# Nanobody design against a Leptospira helix-turn-helix protein

The target is a DNA-binding helix-turn-helix protein from Leptospira, possibly a single domain of it. The site spans two mainly helical stretches, one in the first half of the chain and one at the C-terminus, and mixes hydrophobic, polar and charged side chains.

Target sequence: MADAIKRRRQNLDTESTDREILVEYIRQFVDSRRGNQKLLAEASSIPQNKISSLIREKNFSPGMESIIVLAETIQKIQ

Starting nanobody (VHH, 121 residues): QVQLQESGGGLVQPGGSLRLSCAASGFTFSANWMYWVRQAPEKGLEWVSTIDYNNGNTYYKESVKGRFTVSRDNAKNTLYLQMNSLKPEDAAQYYCATNILHGERGLRLYRGQGTQVTVSS

Predicted complex (target, then binder):
Amino acid sequence: MADAIKRRRQNLDTESTDREILVEYIRQFVDSRRGNQKLLAEASSIPQNKISSLIREKNFSPGMESIIVLAETIQKIQ
Amino acid sequence: QVQLQESGGGLVQPGGSLRLSCAASGFTFSANWMYWVRQAPEKGLEWVSTIDYNNGNTYYKESVKGRFTVSRDNAKNTLYLQMNSLKPEDAAQYYCATNILHGERGLRLYRGQGTQVTVSS
């Protein structure tokens, strides 16, 4: 019950505003050093091609779960 | 307890300059990436600039490159955005932002209340 409410609030709170900021964070981390995309994929268990789509495609709209996992992983490995 | 407070907005003429400041408290400022984002009328929030935690890497939206400069002073826990050659399309509410990982509680995104930049034509 509490987890379901948190997930609904998170979806509402992470509409376009939070999504854009976190996507930029991920893109810029990947772009900041060669090999960061591979490092992030290994540490997050999210495939490189999904990360690449997020960085390169304007119309790509991944779920907020993946975006949050990636952003959390970046902060852990830095 | 995380607090972000923007200041320095105002009314300027096209071609003018403004310097925005963001006072930060309640977290380890020097350990976090900081962002400037803005929201114009009839548009959603858009990213403007990023600076990493060591003042080494800066990133800019293409339309502001060469006109805006982001910087930080970790001793004063303050983020800055120097805006030169301002254009009417730069008019917006400007916010500073950061994302902070709170251990097992997870990642949270914070932003301030914003400061208004108005460019009269």
């Amino acid at each position: 019950m509490a987890d379901a409410i948190k997930r609904r609030r998170q979806n509402l709170d992470t509409e376009s505003t939070d999504r854009e900021i976190l996507v930029e964070y991920i893109r810029q981390f990947v772009d900041s050093r060669r090999g960061n995309q591979k490092l992030l994929a290994e540490a997050s268990s999210i495939p490189q091609n999904k990360i690449s789509s997020l960085i390169r495609e304007k119309n790509f709209s991944p779920g907020m779960e993946s975006i949050i996992v990636l952003a959390e992983t970046i902060q852990k490995i830095q | 307890q995380v607090q972000l407070q923007e200041s320095g907005g105002g009314l300027v003429q096209p071609g003018g300059s403004l310097r925005l400041s963001c006072a930060a408290s309640g977290f380890t400022f020097s350990a976090n990436w900081m962002y400037w984002v803005r929201q114009a009328p009839e548009k959603g929030l858009e990213w403007v600039s990023t600076i990493d935690y060591n003042n080494g890497n800066t990133y800019y939206k293409e339309s502001v490159k060469g006109r805006f400069t982001v910087s930080r002073d970790n001793a004063k826990n303050t983020l800055y955005l120097q805006m030169n050659s301002l254009k009417p399309e730069d008019a917006a509410q400007y916010y500073c932002a950061t994302n902070i990982l709170h251990g097992e509680r997870g990642l949270r995104l914070y932003r301030g209340q914003g400061t208004q930049v108005t460019v009269s034509s």

All structures and outcomes here are computed, so each shift in binding is a prediction rather than a measurement. Numbering is sequential along each chain and follows no antibody scheme. Each round changes the incumbent, the best binder design so far.

## Round 1

Leucine 107 to isoleucine and arginine 108 to glutamine, both in CDR3, send predicted affinity up. Ile107 keeps leucine's contacts with target Ala71 and Glu72, including a backbone hydrogen bond to Glu72, but lets go of target Leu22. Gln108 lies against target Arg8, whereas arginine had no steady partner. Removing a positive charge beside another may help, though this round cannot separate the changes. Both carry forward.

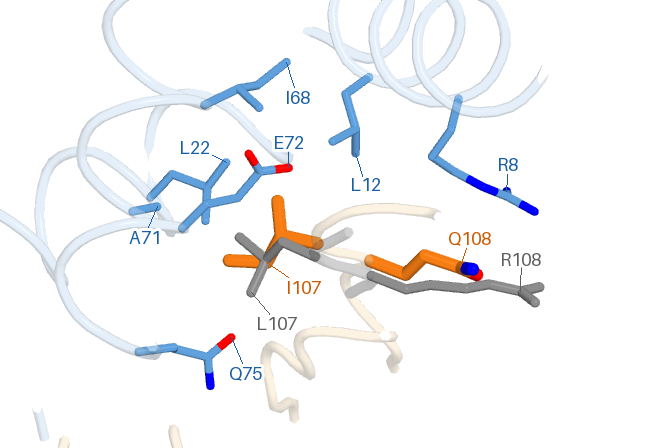
Leucine 107 to isoleucine and arginine 108 to glutamine, old side chains gray and new ones orange, with target Arg8, Ala71 and Glu72 in blue. Dashes in these pictures mark polar contacts in a single prediction; the text follows the consensus of the predictions, so the two can differ.

## Round 2

With asparagine 32 to alanine, glutamate 104 to tyrosine and isoleucine 107 to tryptophan, binding is expected to fall far below the incumbent's. In the incumbent, CDR1's Asn32 hydrogen-bonds to target Gln75 and CDR3's Glu104 grazes target Ile5. Tryptophan may be too large for isoleucine's place against the helix, but the variant cannot be placed reliably and no single change can be blamed.

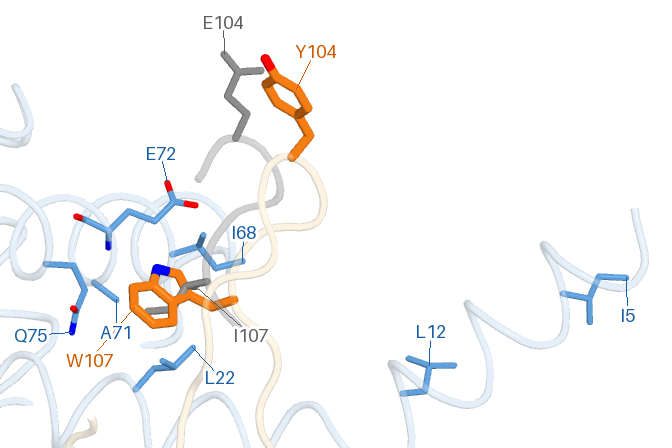
Isoleucine 107 to tryptophan and glutamate 104 to tyrosine, with target Ile5, Ala71 and Glu72.

## Round 3

The predicted verdict on asparagine 32 to tyrosine is detrimental. The ring rests against target Gln75 without asparagine's hydrogen bond, and binder Leu109 loses target Leu22. A small amide appears to suit this polar neighbor better than a bulky ring.

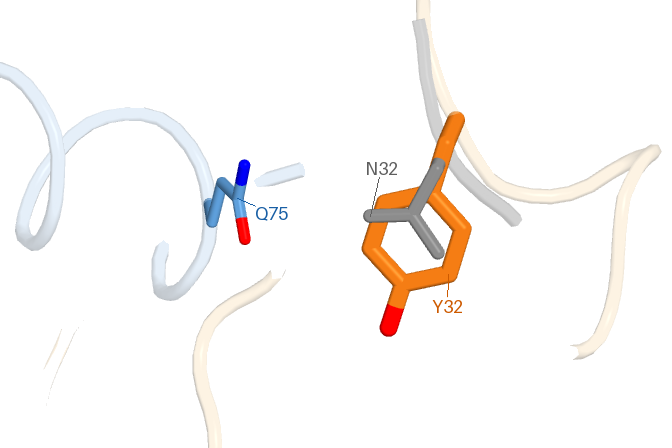
Asparagine 32 to tyrosine, with target Gln75.

## Round 4

Computed binding is essentially unaltered by glutamate 104 to aspartate. Glutamate only brushes target Ile5, and the shorter acid has no steady contact. With the charge preserved, there is probably little to lose. The incumbent stays.

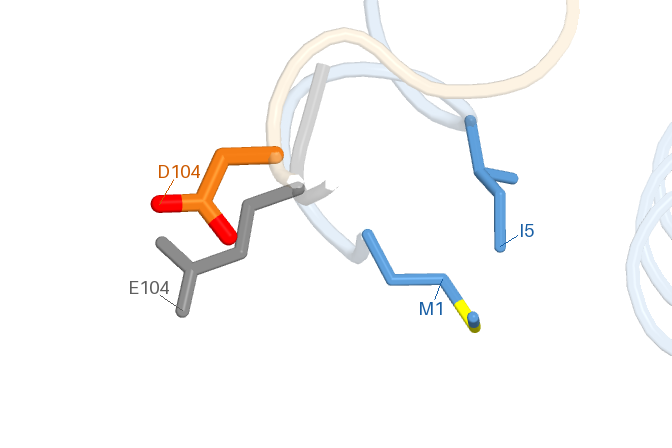
Glutamate 104 to aspartate, with target Met1 and Ile5.

## Round 5

Isoleucine 107 to leucine sends predicted affinity down. Leucine keeps the contacts with target Ala71 and Glu72 and adds target Gln75, but binder Asn32 loses its hydrogen bond to that glutamine. Because binder Gln108 remains, this reversal isolates a preference for isoleucine, whose branch close to the backbone may seat the loop better.

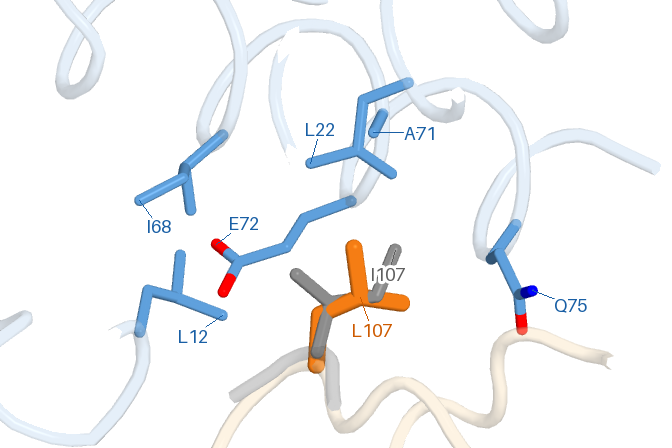
Isoleucine 107 to leucine, with target Ala71, Glu72 and Gln75.

## Round 6

Once glycine 106 to tyrosine is introduced in CDR3, binding is expected to decrease sharply. Glycine makes only glancing contact with target Glu72, and the variant yields no trustworthy complex. The loop may lack room for a ring, or need a backbone shape that glycine adopts easily.

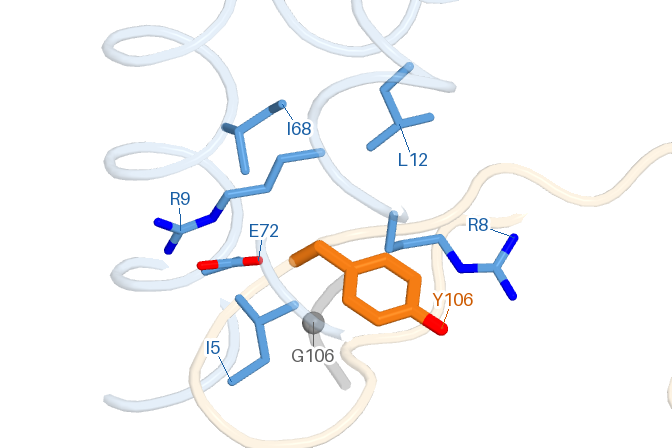
Glycine 106 to tyrosine, laid onto the earlier design's pose, with target Arg8, Ile68 and Glu72.

## Round 7

Tyrosine 35 to isoleucine in CDR1, with asparagine 99 to methionine in CDR3, is predicted to be strongly detrimental. Tyr35 lies against target Ile21 and Tyr25, while isoleucine scarcely reaches Ile21. Met99 still meets target Leu22 and Tyr25 but lacks the backbone hydrogen bond to target Gln75.

Binder Asn32 also loses its bond to Gln75, and binder Trp33 leaves target Phe29. New contacts from binder Leu45 to target Ile21 and binder Ile107 to target Gln75 evidently do not compensate. Either change could be responsible.

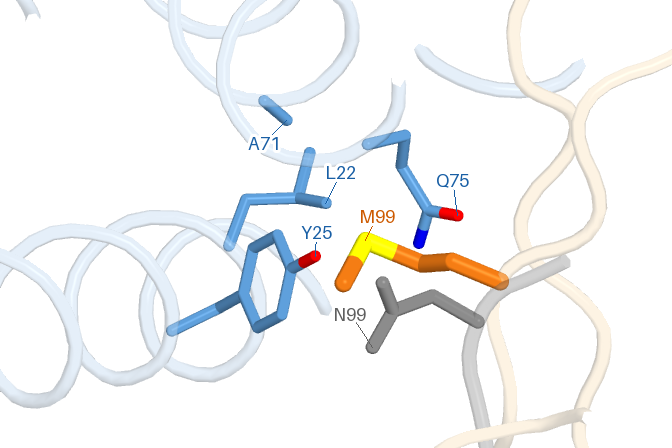
Asparagine 99 to methionine, with target Leu22, Tyr25 and Gln75.

## Round 8

Much weaker binding is computed for tyrosine 59 to arginine. This CDR2 ring sits against target Gln28, and the variant has no dependable placement. A flexible, charged chain is plausibly a poor substitute for a flat surface beside the glutamine.

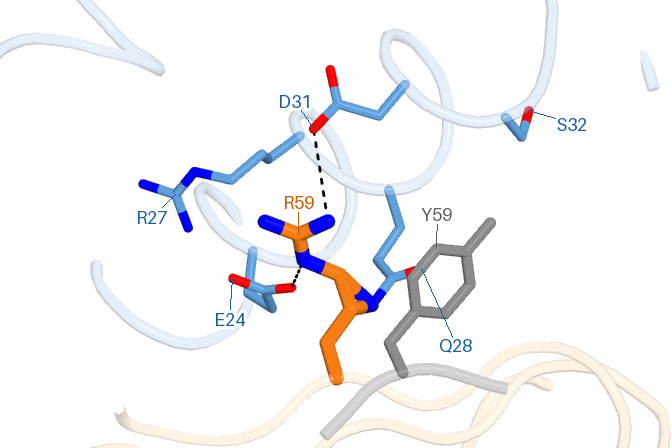
Tyrosine 59 to arginine, with target Glu24, Arg27 and Gln28.

## Round 9

Asparagine 99 to proline sends predicted affinity steeply down. Asn99 touches target Leu22 and Tyr25, and its backbone hydrogen-bonds to target Gln75. Proline restricts the backbone and removes its amide hydrogen, which could disrupt this arrangement, but there is no reliable model to confirm it.

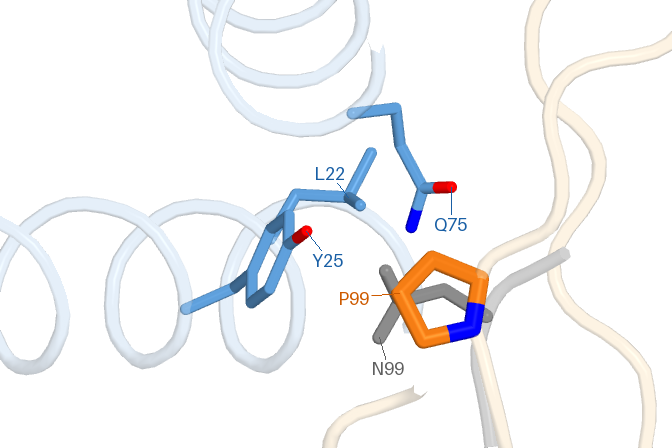
Asparagine 99 to proline, with target Leu22, Tyr25 and Gln75.

## Round 10

With tyrosine 53 to leucine, asparagine 99 to phenylalanine and isoleucine 107 to leucine, binding is expected to decrease. In CDR2, Leu53 gives up tyrosine's contact with target Gln78. Phe99 keeps asparagine's contacts and adds target Ile21, while Leu107 adds target Gln75. Binder Asn32 loses its bond to Gln75, and binder Leu109 loses target Leu22. Leu107 is already unfavorable alone, so the effect of Phe99 remains unresolved.

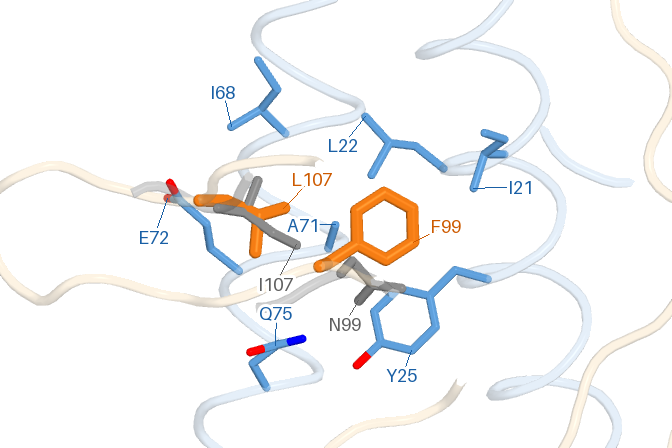
Isoleucine 107 to leucine and asparagine 99 to phenylalanine, with target Ile21, Tyr25 and Gln75.

## Round 11

Asparagine 55 to glycine, isoleucine 100 to leucine and leucine 109 to valine are together predicted to be inconsequential. Position 55 in CDR2 has no steady contact either way, and position 100 in CDR3 still skims target Gln75. Val109 retains target Asp18, Ile21 and Leu22. Binder Ile107 gains contact with Gln75 as binder Asn32 loses its bond there. The incumbent stays.

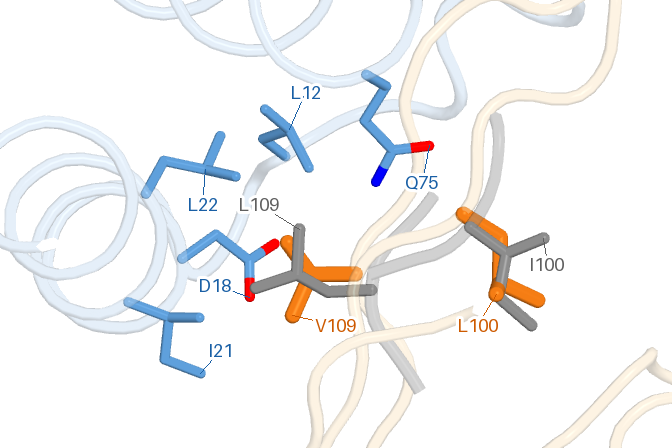
Leucine 109 to valine and isoleucine 100 to leucine, with target Asp18, Ile21, Leu22 and Gln75.

## Round 12

For tyrosine 59 to aspartate, computed binding is far weaker. The ring against target Gln28 is again removed, and again no convincing complex emerges. Since both charges fare badly, losing the aromatic side chain is a likelier cause than the sign of the charge.

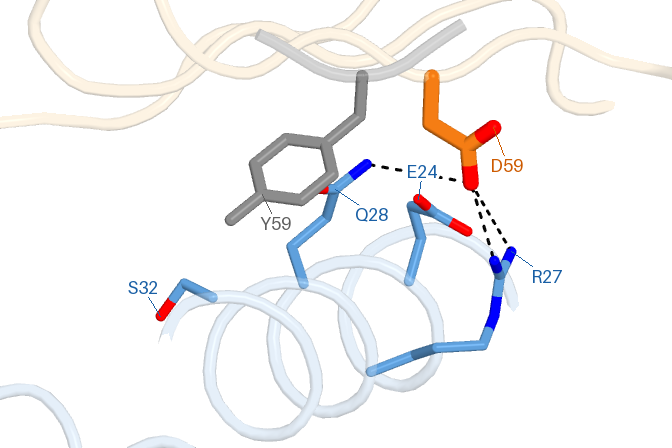
Tyrosine 59 to aspartate, with target Glu24, Arg27 and Gln28.

## Round 13

Leucine 109 to valine, now alone, moves predicted affinity up. Both residues meet target Asp18, Ile21 and Leu22, so the contacts do not explain the gain, although the compact valine may fit more comfortably. Its companions in round 11 apparently masked the benefit. Val109 joins the incumbent.

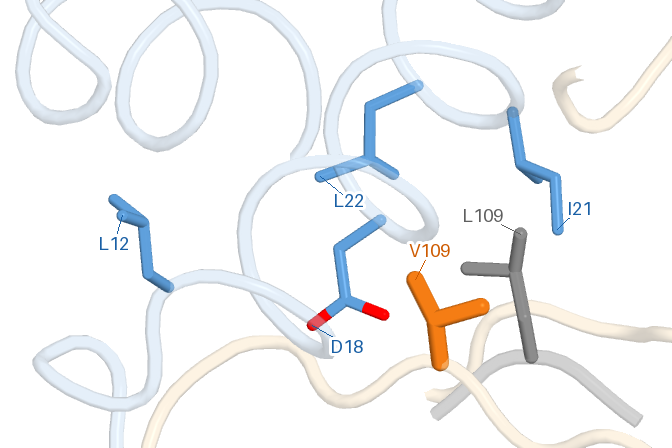
Leucine 109 to valine, with target Asp18, Ile21 and Leu22.

## Round 14

With tyrosine 35 to phenylalanine, asparagine 55 to glycine and glycine 103 to glutamate, binding is expected to increase over the incumbent's. Phe35 keeps a ring against target Ile21 and Tyr25, and shedding the hydroxyl may suit that hydrophobic patch. Binder positions 55 and 103 (in CDR3) have no steady contact before or after.

Binder Asn32 and Asn99 each lose a hydrogen bond to target Gln75, though Asn99's backbone bond persists. The contacts give no clear reason for the gain, and no change is isolated. All three carry forward.

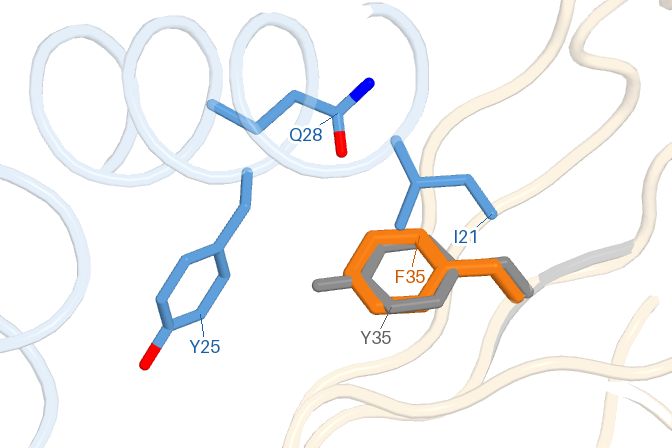
Tyrosine 35 to phenylalanine, with target Ile21, Tyr25 and Gln28.

## Round 15

The predicted verdict on tryptophan 33 to serine is severely detrimental. This CDR1 tryptophan spans target Tyr25, Gln28, Phe29 and Gln78, and hydrogen-bonds to Gln78. Serine only grazes Tyr25, probably leaving the aromatic patch uncovered. Binder Trp47 also loses its backbone hydrogen bond to target Glu20.

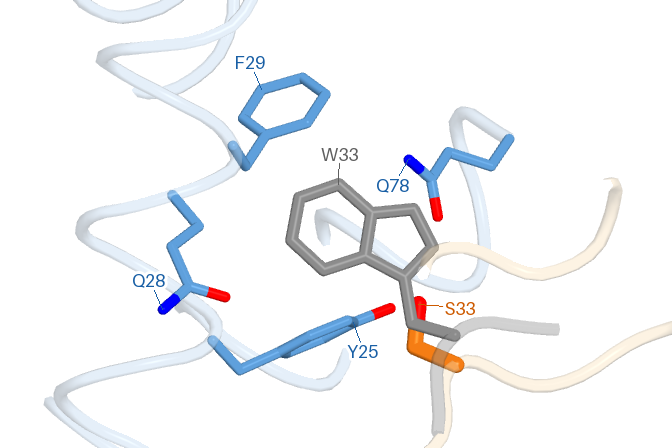
Tryptophan 33 to serine, with target Tyr25, Gln28, Phe29 and Gln78.

## Round 16

Far weaker binding is computed for tryptophan 33 to glutamine with alanine 97 to tyrosine. The pair removes the broad indole ring and adds bulk at the base of CDR3, where alanine just reaches target Ile21. No credible placement results, and the two effects cannot be separated.

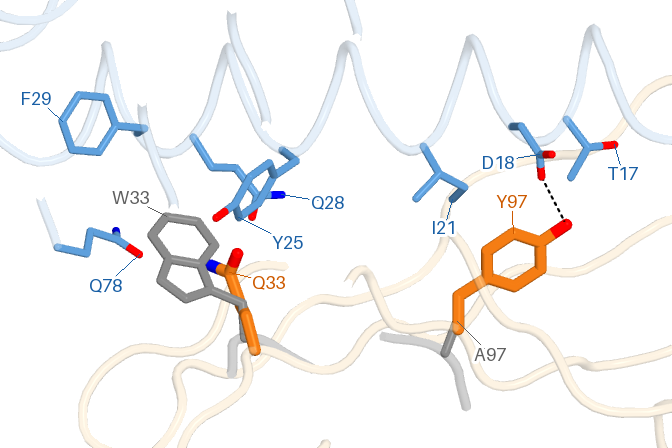
Tryptophan 33 to glutamine and alanine 97 to tyrosine, with target Ile21, Tyr25 and Phe29.

## Round 17

Tryptophan 33 to glutamine with asparagine 99 to methionine sends predicted affinity far down. Of tryptophan's partners, Gln33 keeps only target Tyr25. Met99 adds target Ile21 but again lacks the backbone bond to target Gln75, and binder Leu101 loses target Lys76. The result fits a need for tryptophan, though methionine may contribute.

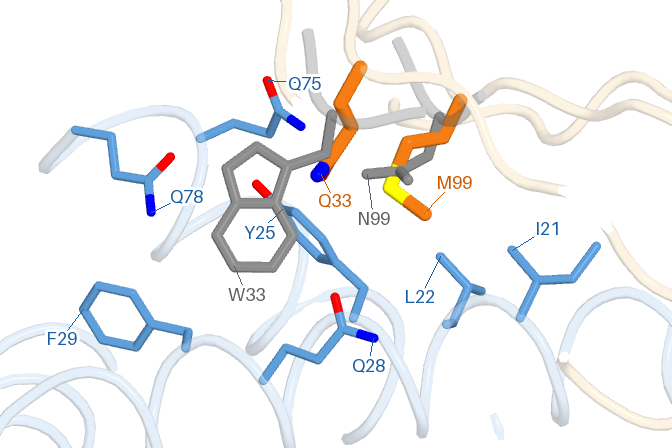
Asparagine 99 to methionine and tryptophan 33 to glutamine, with target Ile21, Tyr25, Phe29 and Gln75.

## Round 18

After tyrosine 53 to asparagine and glycine 106 to glutamate, binding is expected to decrease. Before and after, position 53 only brushes target Gln78 and position 106 target Glu72, so the contacts leave the loss unexplained. Repulsion between the glutamates or reduced loop freedom is possible, as is an effect of Asn53.

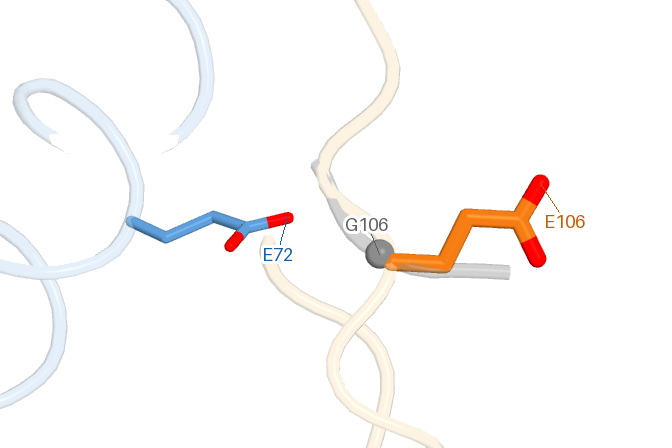
Glycine 106 to glutamate, with target Glu72.

## The resulting design

The best design is the incumbent from round 14, predicted to bind far better than the start, with a confidently modelled interface. It carries Phe35, Gly55, Glu103, Ile107, Gln108 and Val109.

Final sequence: QVQLQESGGGLVQPGGSLRLSCAASGFTFSANWMFWVRQAPEKGLEWVSTIDYNGGNTYYKESVKGRFTVSRDNAKNTLYLQMNSLKPEDAAQYYCATNILHEERGIQVYRGQGTQVTVSS

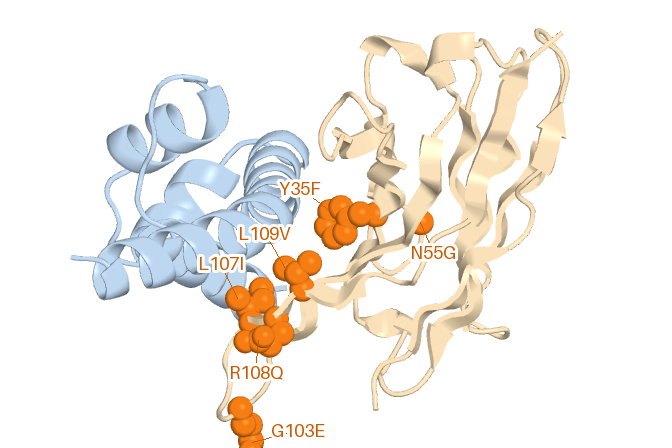
The whole final complex, target pale blue and binder pale orange, with side chains that differ from the start as orange spheres.

## What this target wants from a binder

The predictions favor aromatic cover along the site's first helix: binder Trp33 over target Tyr25 and Phe29, binder Phe35 against target Ile21 and Tyr25, and binder Tyr59 beside target Gln28. Single changes support Trp33 and Tyr59, while the case for Phe35 rests on combinations. Binder Val37, Leu45 and Trp47 in the framework and Thr50 in CDR2 also meet this helix, but are untested.

In CDR3, the predictions favor compact, beta-branched hydrophobic residues: Ile107 against target Ala71 and Glu72, and Val109 against target Asp18, Ile21 and Leu22. Binder Asn99 and Ile107 make backbone hydrogen bonds to the target's C-terminal helix, where the untested binder Leu101 also rests.

The predictions disfavor shrinking binder Trp33, a charge at 59, proline at 99, and tyrosine at 32 or 106. Methionine at 99 is suspect, though seen only in combinations. Extra contacts alone are a poor guide, since the favored designs keep their aromatic rings and differ at the interface mostly by modest changes in shape and polarity.